A strand edge, a helix face and a scattering of charges pose a mixed chemical problem: a binder must satisfy backbone hydrogen bonds and cover greasy side chains without stranding polar groups. Here that surface belongs to a DUF1652 domain-containing protein from Pseudomonas, and its partner is a 91-residue minibinder. All structures and verdicts come from computation, not from measured affinities.

Target sequence: MKCMSLPRACELINIYFQPLAFEAALDAPQSLHACVFDPASGERLLTVLGIHCNTSPTLHDVKRIIRTIESDLQIVMPSVRSGALPATL

Starting binder: SDFYDYPVTQTNEYSSTEKGISKVESSARAKKDGDNLEVYFDFEFYDKNGKELKKIESDEGYEYSLENLEKPDGLDQIYEDMRDAQKKALQ

In silico complex, binder last:
Amino acid sequence: MKCMSLPRACELINIYFQPLAFEAALDAPQSLHACVFDPASGERLLTVLGIHCNTSPTLHDVKRIIRTIESDLQIVMPSVRSGALPATL
Amino acid sequence: SDFYDYPVTQTNEYSSTEKGISKVESSARAKKDGDNLEVYFDFEFYDKNGKELKKIESDEGYEYSLENLEKPDGLDQIYEDMRDAQKKALQ
Repeated sequence: MKCMSLPRACELINIYFQPLAFEAALDAPQSLHACVFDPASGERLLTVLGIHCNTSPTLHDVKRIIRTIESDLQIVMPSVRSGALPATL
Repeated sequence: SDFYDYPVTQTNEYSSTEKGISKVESSARAKKDGDNLEVYFDFEFYDKNGKELKKIESDEGYEYSLENLEKPDGLDQIYEDMRDAQKKALQ
């Protein structure tokens, strides 16, 4: 029901994953790609293509994207400086 | 052969993993069954050099009401189920 702008949704997700950086953009009307990187090292930790999302995401969409990114981060091996990784589940 | 490529896909790329998987490509095949859509998910796993490590076809079919799929958020469940199946395939 309540929608927000895509930039606002990305801001919320970015806050959630700090100190990691989250970036995203639409590739198609309902297909988002996202990238997570460690700003200290510049290393890209993961990329997801085909996230189901449009230009007016809801909070439910934001939570779903967060769950997707959390799941993927769980399987990424540490390759960055200590303290730059998100909390494990 | 009754199935067609359904336009639900996702690609996940990782900097490193314990199992050496660098990329997962997820896709769907679907068949209309009366008022329902029957969907099976497929996953391809690659290492950092692009070598295919394995391919898994989900052995569990998922059913979705065609009526519900026409709703504004109707694809949400398919994407959630695809991720759940992908996690299973990664184990």

Each trial alters the baseline, the best binder so far. Substitutions are always in the binder, and the residues they contact belong to the target.

Problem 1. Tyr14, in the binder's first strand, hydrogen-bonds to target Asp72 and lies against Ile75 and Val76; Tyr79, in its second helix, meets target His52. Does changing tyrosine 14 to lysine and tyrosine 79 to asparagine improve predicted binding?

Solution. No, it is a large regression, and the variant cannot be placed reliably on the target. Losing aromatic surface is a plausible cause, though neither substitution is tested alone.

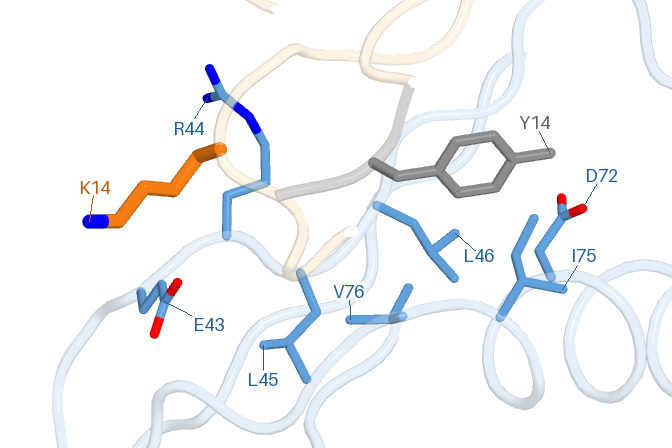
Tyrosine 14 to lysine, overlaid on the baseline pose near target Asp72, Ile75 and Val76, with the old side chain gray, the new one orange and target residues blue. Dashes in these pictures mark polar contacts in a single prediction; the text goes by what most predictions agree on, which may be fewer bonds.

Problem 2. Loop residue Thr17 rests against target Ile75. How does threonine 17 to leucine change predicted affinity?

Solution. It probably lowers it sharply. Leu17 finds no lasting contact, so the larger, nonpolar side chain may fit this loop poorly.

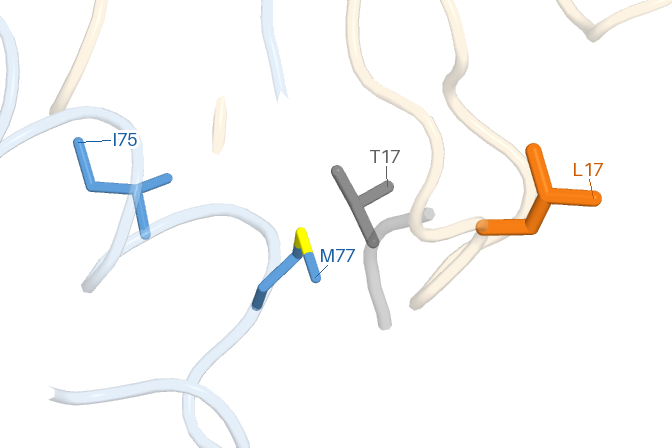
Threonine 17 to leucine, with target Ile75 and Met77.

Problem 3. Asp76, in the second helix, sits near the like charge of target Asp61. Is predicted binding gained or reduced with aspartate 76 to asparagine?

Solution. Neither; it is about unchanged, and the baseline stands. Asn76 only grazes target His52, Asp61 and Arg64, while binder Glu80 settles against Arg64. The repulsion apparently costs little here.

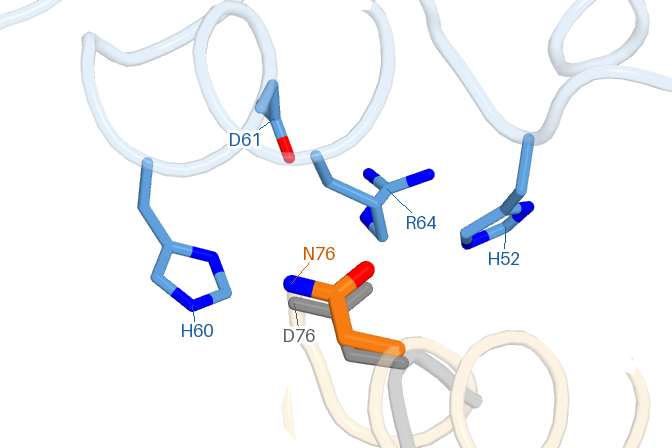
Aspartate 76 to asparagine, with target His52, Asp61 and Arg64.

Problem 4. Loop residue Ser15 lies against target Leu45 and hydrogen-bonds to its backbone through both main chain and side chain. Would you estimate that serine 15 to glycine strengthens, weakens or preserves binding?

Solution. It weakens it, by this estimate. Only the backbone pairing survives, suggesting that a side chain here helps to cover Leu45 or steady the loop.

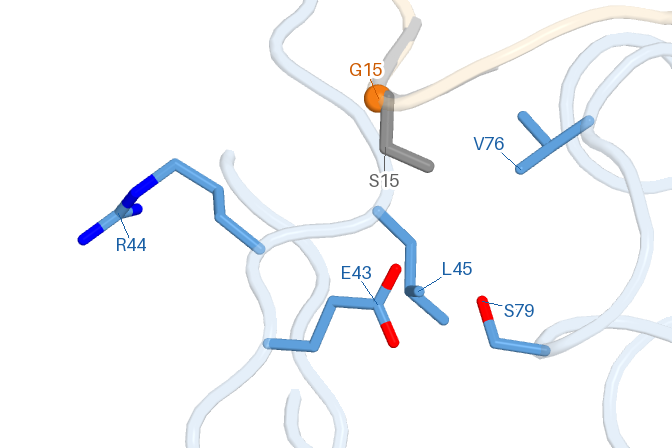
Serine 15 to glycine, with target Arg44 and Leu45.

Problem 5. Asn12, in the first strand, hydrogen-bonds to target Asp72, and Ser15 holds Leu45. Is asparagine 12 to leucine with serine 15 to tryptophan a predicted improvement?

Solution. No, a large regression. Leu12 meets target Val48 and Asp72, and Trp15 spreads over Arg44, Leu45 and Leu46. However, binder Gln10 leaves Val48 and Tyr14 leaves Asp72, which may deprive that carboxylate of polar partners.

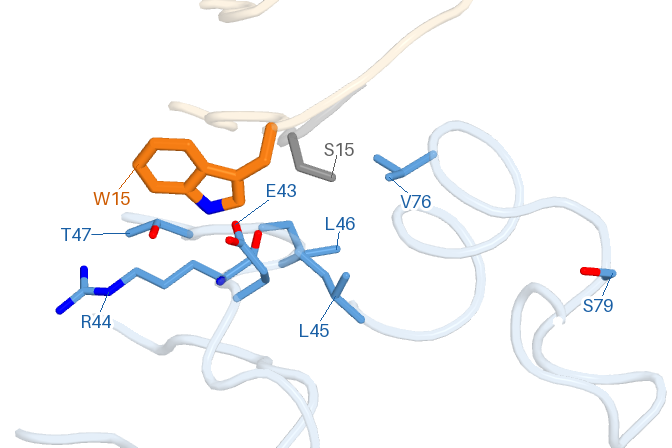
Serine 15 to tryptophan, with target Arg44, Leu45 and Leu46.

Problem 6. Thr17 still leans on target Ile75. What does threonine 17 to serine do to predicted affinity?

Solution. It probably leaves it unchanged, so threonine stays. Ser17 just brushes Ile75, and binder Glu80 trades its salt bridge with target Arg67 for contact with Arg64. Given the leucine result, being small or polar seems to matter more than touching Ile75.

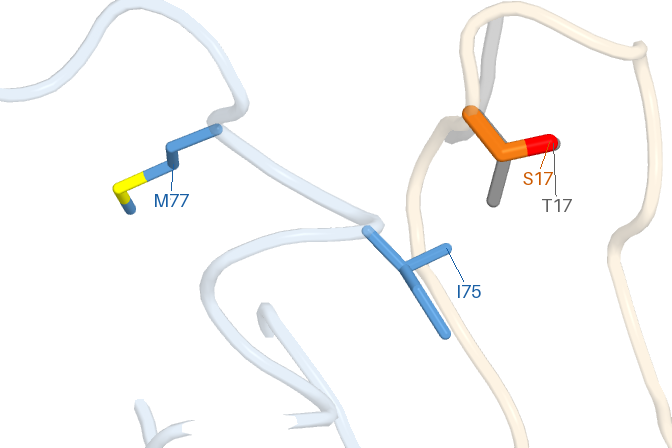
Threonine 17 to serine, with target Ile75 and Met77.

Problem 7. Ser15 pairs with target Leu45, while neighboring Ser16 skims Ile75 and Val76. Is modelled binding gained or reduced with serine 15 to tyrosine and serine 16 to asparagine?

Solution. Neither, and the baseline remains. Tyr15 keeps the backbone pairing, covers target Arg44 through Leu46 and hydrogen-bonds to Thr47. Asn16 bonds to Glu43, but binder Thr17 loses Ile75. Position 15 can apparently accommodate a ring.

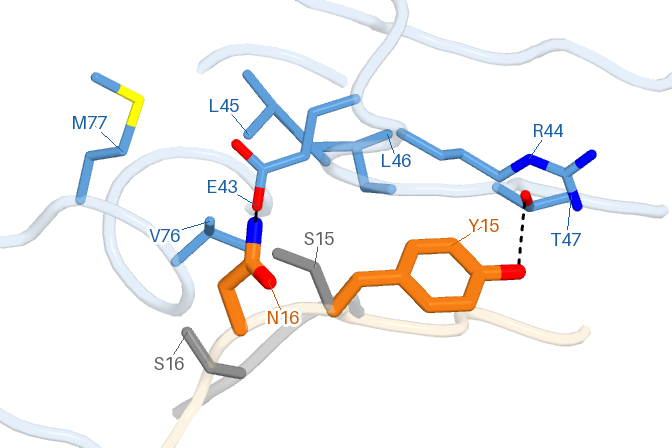
Serine 15 to tyrosine and serine 16 to asparagine, with target Glu43, Leu45 and Thr47.

Problem 8. Strand residue Glu13 pairs with the backbone of target Thr47. Arg83, in the second helix, hydrogen-bonds to Ser71 and the Thr68 backbone and forms a salt bridge with Asp72. What is your estimate for binding with glutamate 13 to threonine and arginine 83 to asparagine?

Solution. It weakens greatly, by this estimate, and the binder shifts position. Thr13 keeps the pairing, but Asn83 hardly reaches Thr68. Losing arginine's length and charge is a likely, though unisolated, cause.

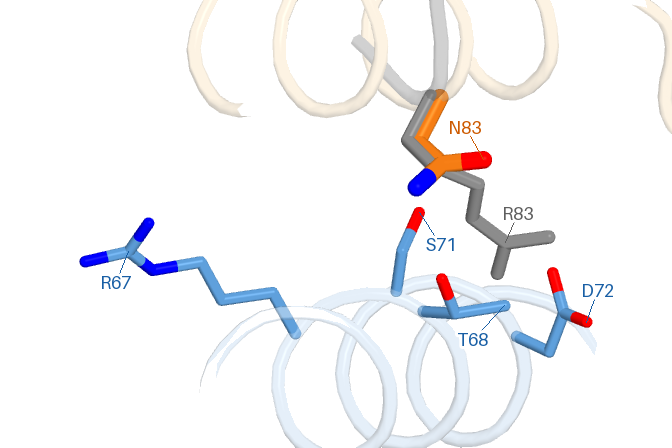
Arginine 83 to asparagine, with the old binder overlaid on the new pose beside target Thr68, Ser71 and Asp72.

Problem 9. Glu13 and Ser15 pair with target Thr47 and Leu45, respectively. Do glutamate 13 to serine and serine 15 to aspartate improve predicted binding?

Solution. No, they bring a large regression. The backbone pairings persist, but Asp15 lacks serine's extra bond and lies near negatively charged target Glu43. Repulsion may contribute, as may serine's weak preference for strands.

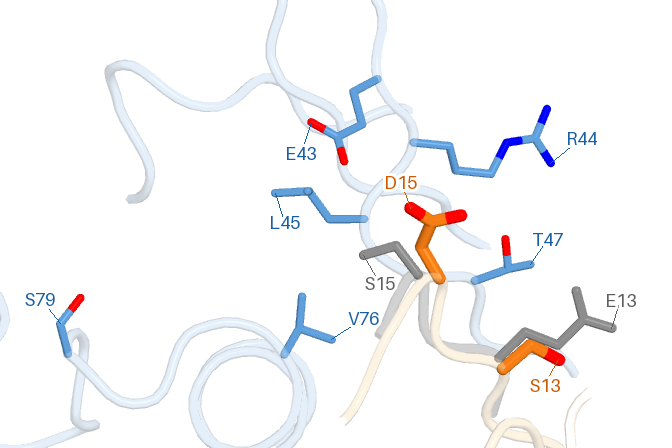
Serine 15 to aspartate and glutamate 13 to serine, with target Glu43, Leu45 and Thr47.

Problem 10. Lys54, in the fourth strand, has no persistent target contact. How does lysine 54 to arginine affect predicted affinity?

Solution. It probably leaves it unchanged, and lysine stays. Arg54 also remains off the interface, as suits a neutral result. Binder Glu18 picks up target Pro78, and Glu80 picks up His60 and Arg64, without evident benefit.

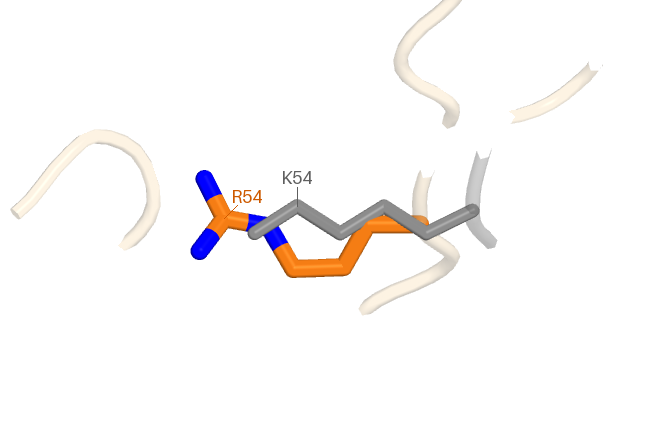
Lysine 54 to arginine, with no target residue near enough to draw.

Problem 11. Glu13 engages target Thr47 through the backbone alone. Is computed binding gained or reduced with glutamate 13 to isoleucine?

Solution. Gained, and this variant becomes the baseline. Ile13 keeps the pairing and adds side-chain contact with Thr47. Binder Tyr14 now reaches target Leu46, although Ser15 loses its side-chain bond. Isoleucine's branched, nonpolar shape probably both favors the strand and covers its neighbor.

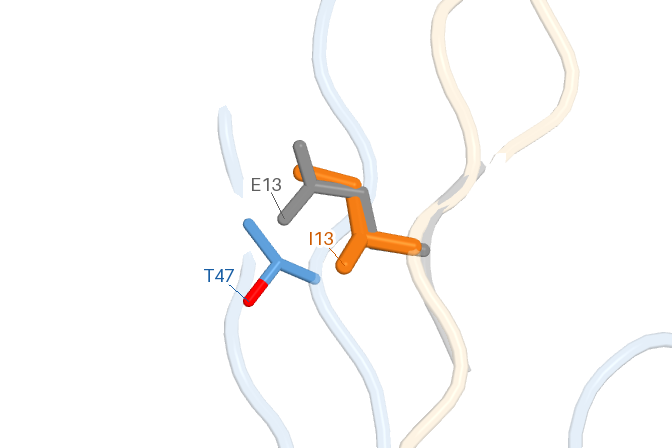
Glutamate 13 to isoleucine, with target Thr47.

Problem 12. Ser15 pairs with and rests on target Leu45, while Lys87, in the second helix, grazes Ser71. Would serine 15 to glutamate with lysine 87 to histidine be expected to strengthen, weaken or preserve binding?

Solution. It is expected to weaken it. Both new residues keep the old contacts, which therefore do not explain the loss. An acid near target Glu43 is one suspect, as in trial 9.

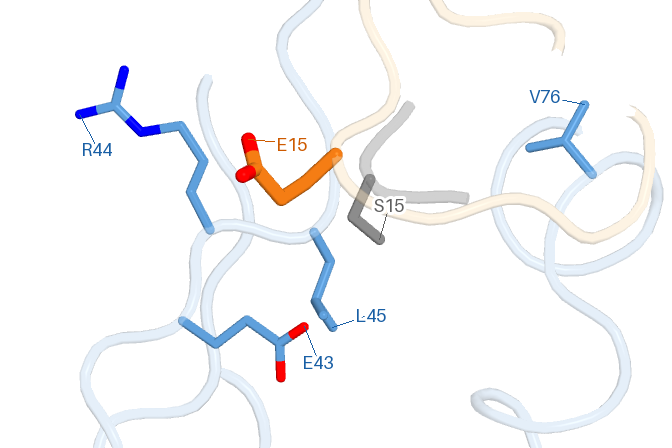
Serine 15 to glutamate, with target Glu43, Arg44 and Leu45.

Problem 13. Asn12 hydrogen-bonds to target Asp72, and Asp76 lies near Asp61. Is asparagine 12 to threonine with aspartate 76 to asparagine a predicted improvement?

Solution. Yes, and both join Ile13 in the baseline. Thr12 nestles against Asp72, and Asn76 hydrogen-bonds to Arg64. Binder Gln10 and Ser15 gain bonds to the backbones of target Gly50 and Leu45, and Glu80 bonds to His60. Threonine may firm up the strand, but Asn76 was neutral only on an earlier baseline, so the credit cannot be divided.

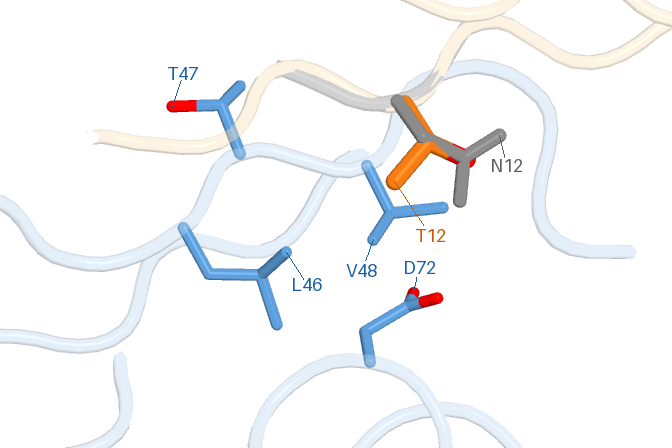
Asparagine 12 to threonine, with target Val48 and Asp72.

Problem 14. In the second helix, Glu80 contacts target His60 and Arg64, and Arg83 holds Thr68 and Asp72. How do glutamate 80 to alanine and arginine 83 to histidine change predicted affinity?

Solution. They probably lower it. Ala80 loses touch with the target, and His83 meets Thr68 and bonds to Ser71 but forms no salt bridge. Binder Gln10 and Thr12 also lose their hold on Gly50 and Asp72. The shorter side chains seem less able to span the gap between helices.

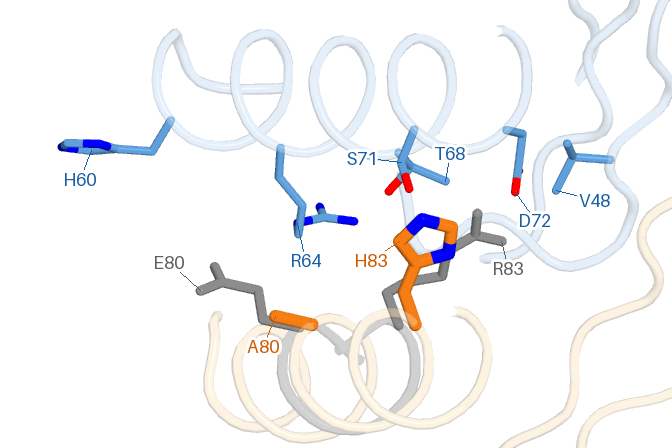
Arginine 83 to histidine and glutamate 80 to alanine, with target His60, Arg64, Thr68 and Asp72.

Problem 15. Binder Leu75, in the second helix, lies against target His52, and Lys87 skims Ser71. Is predicted binding gained or reduced with leucine 75 to isoleucine and lysine 87 to histidine?

Solution. Neither, so the baseline holds. The new isoleucine keeps His52, and His87 contacts target Ser71 and Ile75 and bonds to Asp72. Losses may offset this: binder Thr12, Glu80 and Leu90 give up contacts, and binder Asp73 nears target Asp61.

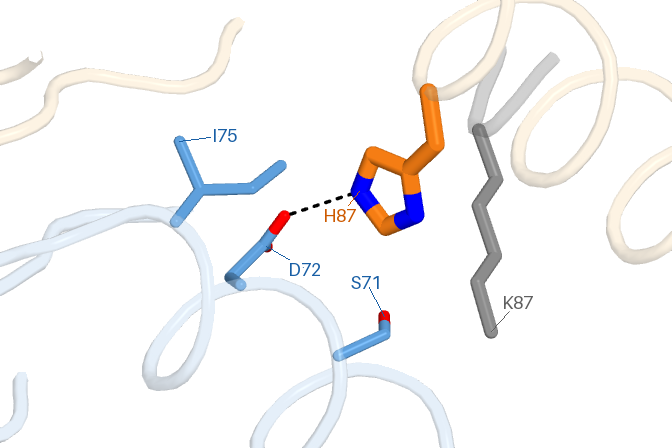
Lysine 87 to histidine, with target Ser71, Asp72 and Ile75.

Problem 16. Strand residue Gln10 touches target Val48 and bonds to the Gly50 backbone, while Thr12 sits against Asp72. By your estimate, do glutamine 10 to leucine and threonine 12 to arginine strengthen, weaken or preserve binding?

Solution. They weaken it greatly, by this estimate. Leu10 meets Gly50 and Ile51 without the hydrogen bond. Arg12 touches Val48 and forms a salt bridge with Asp72, but binder Arg83 loses its own, and Glu80 leaves His60 and Arg64. The arginines may compete for the same carboxylate.

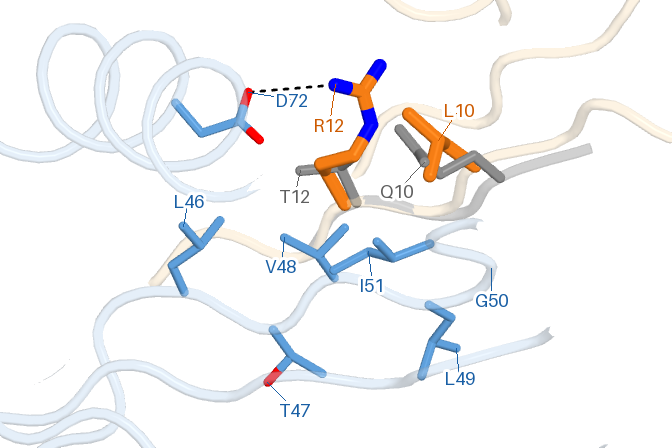
Glutamine 10 to leucine and threonine 12 to arginine, with target Val48, Gly50, Ile51 and Asp72.

The best design comes from trial 13 and carries asparagine 12 to threonine, glutamate 13 to isoleucine and aspartate 76 to asparagine. It is predicted to bind better than the starting binder, with a confidently modelled interface.

Final binder: SDFYDYPVTQTTIYSSTEKGISKVESSARAKKDGDNLEVYFDFEFYDKNGKELKKIESDEGYEYSLENLEKPDGLNQIYEDMRDAQKKALQ

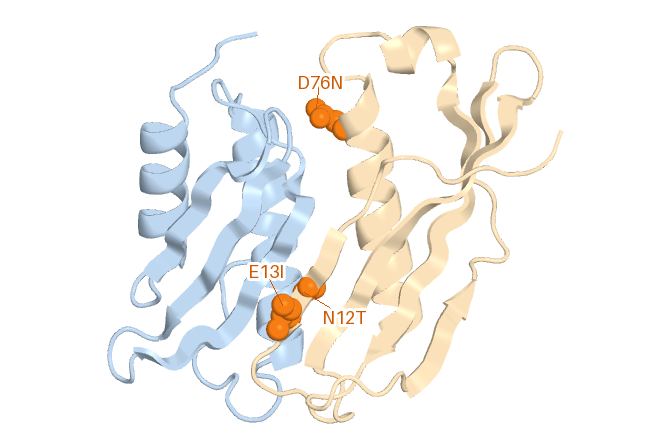
The final complex, with the target pale blue, the binder pale orange and the substituted side chains as orange spheres.

The predictions favor a binder strand whose residues 11, 13 and 15 pair with target Leu49, Thr47 and Leu45. Along it, they favor Gln10 by Gly50, compact Thr12 by Asp72, branched and nonpolar Ile13 over Thr47, and Tyr14 spanning Leu46, Asp72, Ile75 and Val76. Position 15 suits an uncharged side chain with a hydroxyl, and position 17 a small polar one. On the binder's helix, the favored arrangement has Leu75 and Tyr79 against target His52, Asn76 and Glu80 reaching Arg64, and Arg83 bridging to Asp72.

The predictions disfavor glycine at 15 and leucine at 17. With less certainty, because these substitutions come in pairs, they also warn against acids at 15, leucine or arginine at 12, shortening Arg83, and removing the interface tyrosines.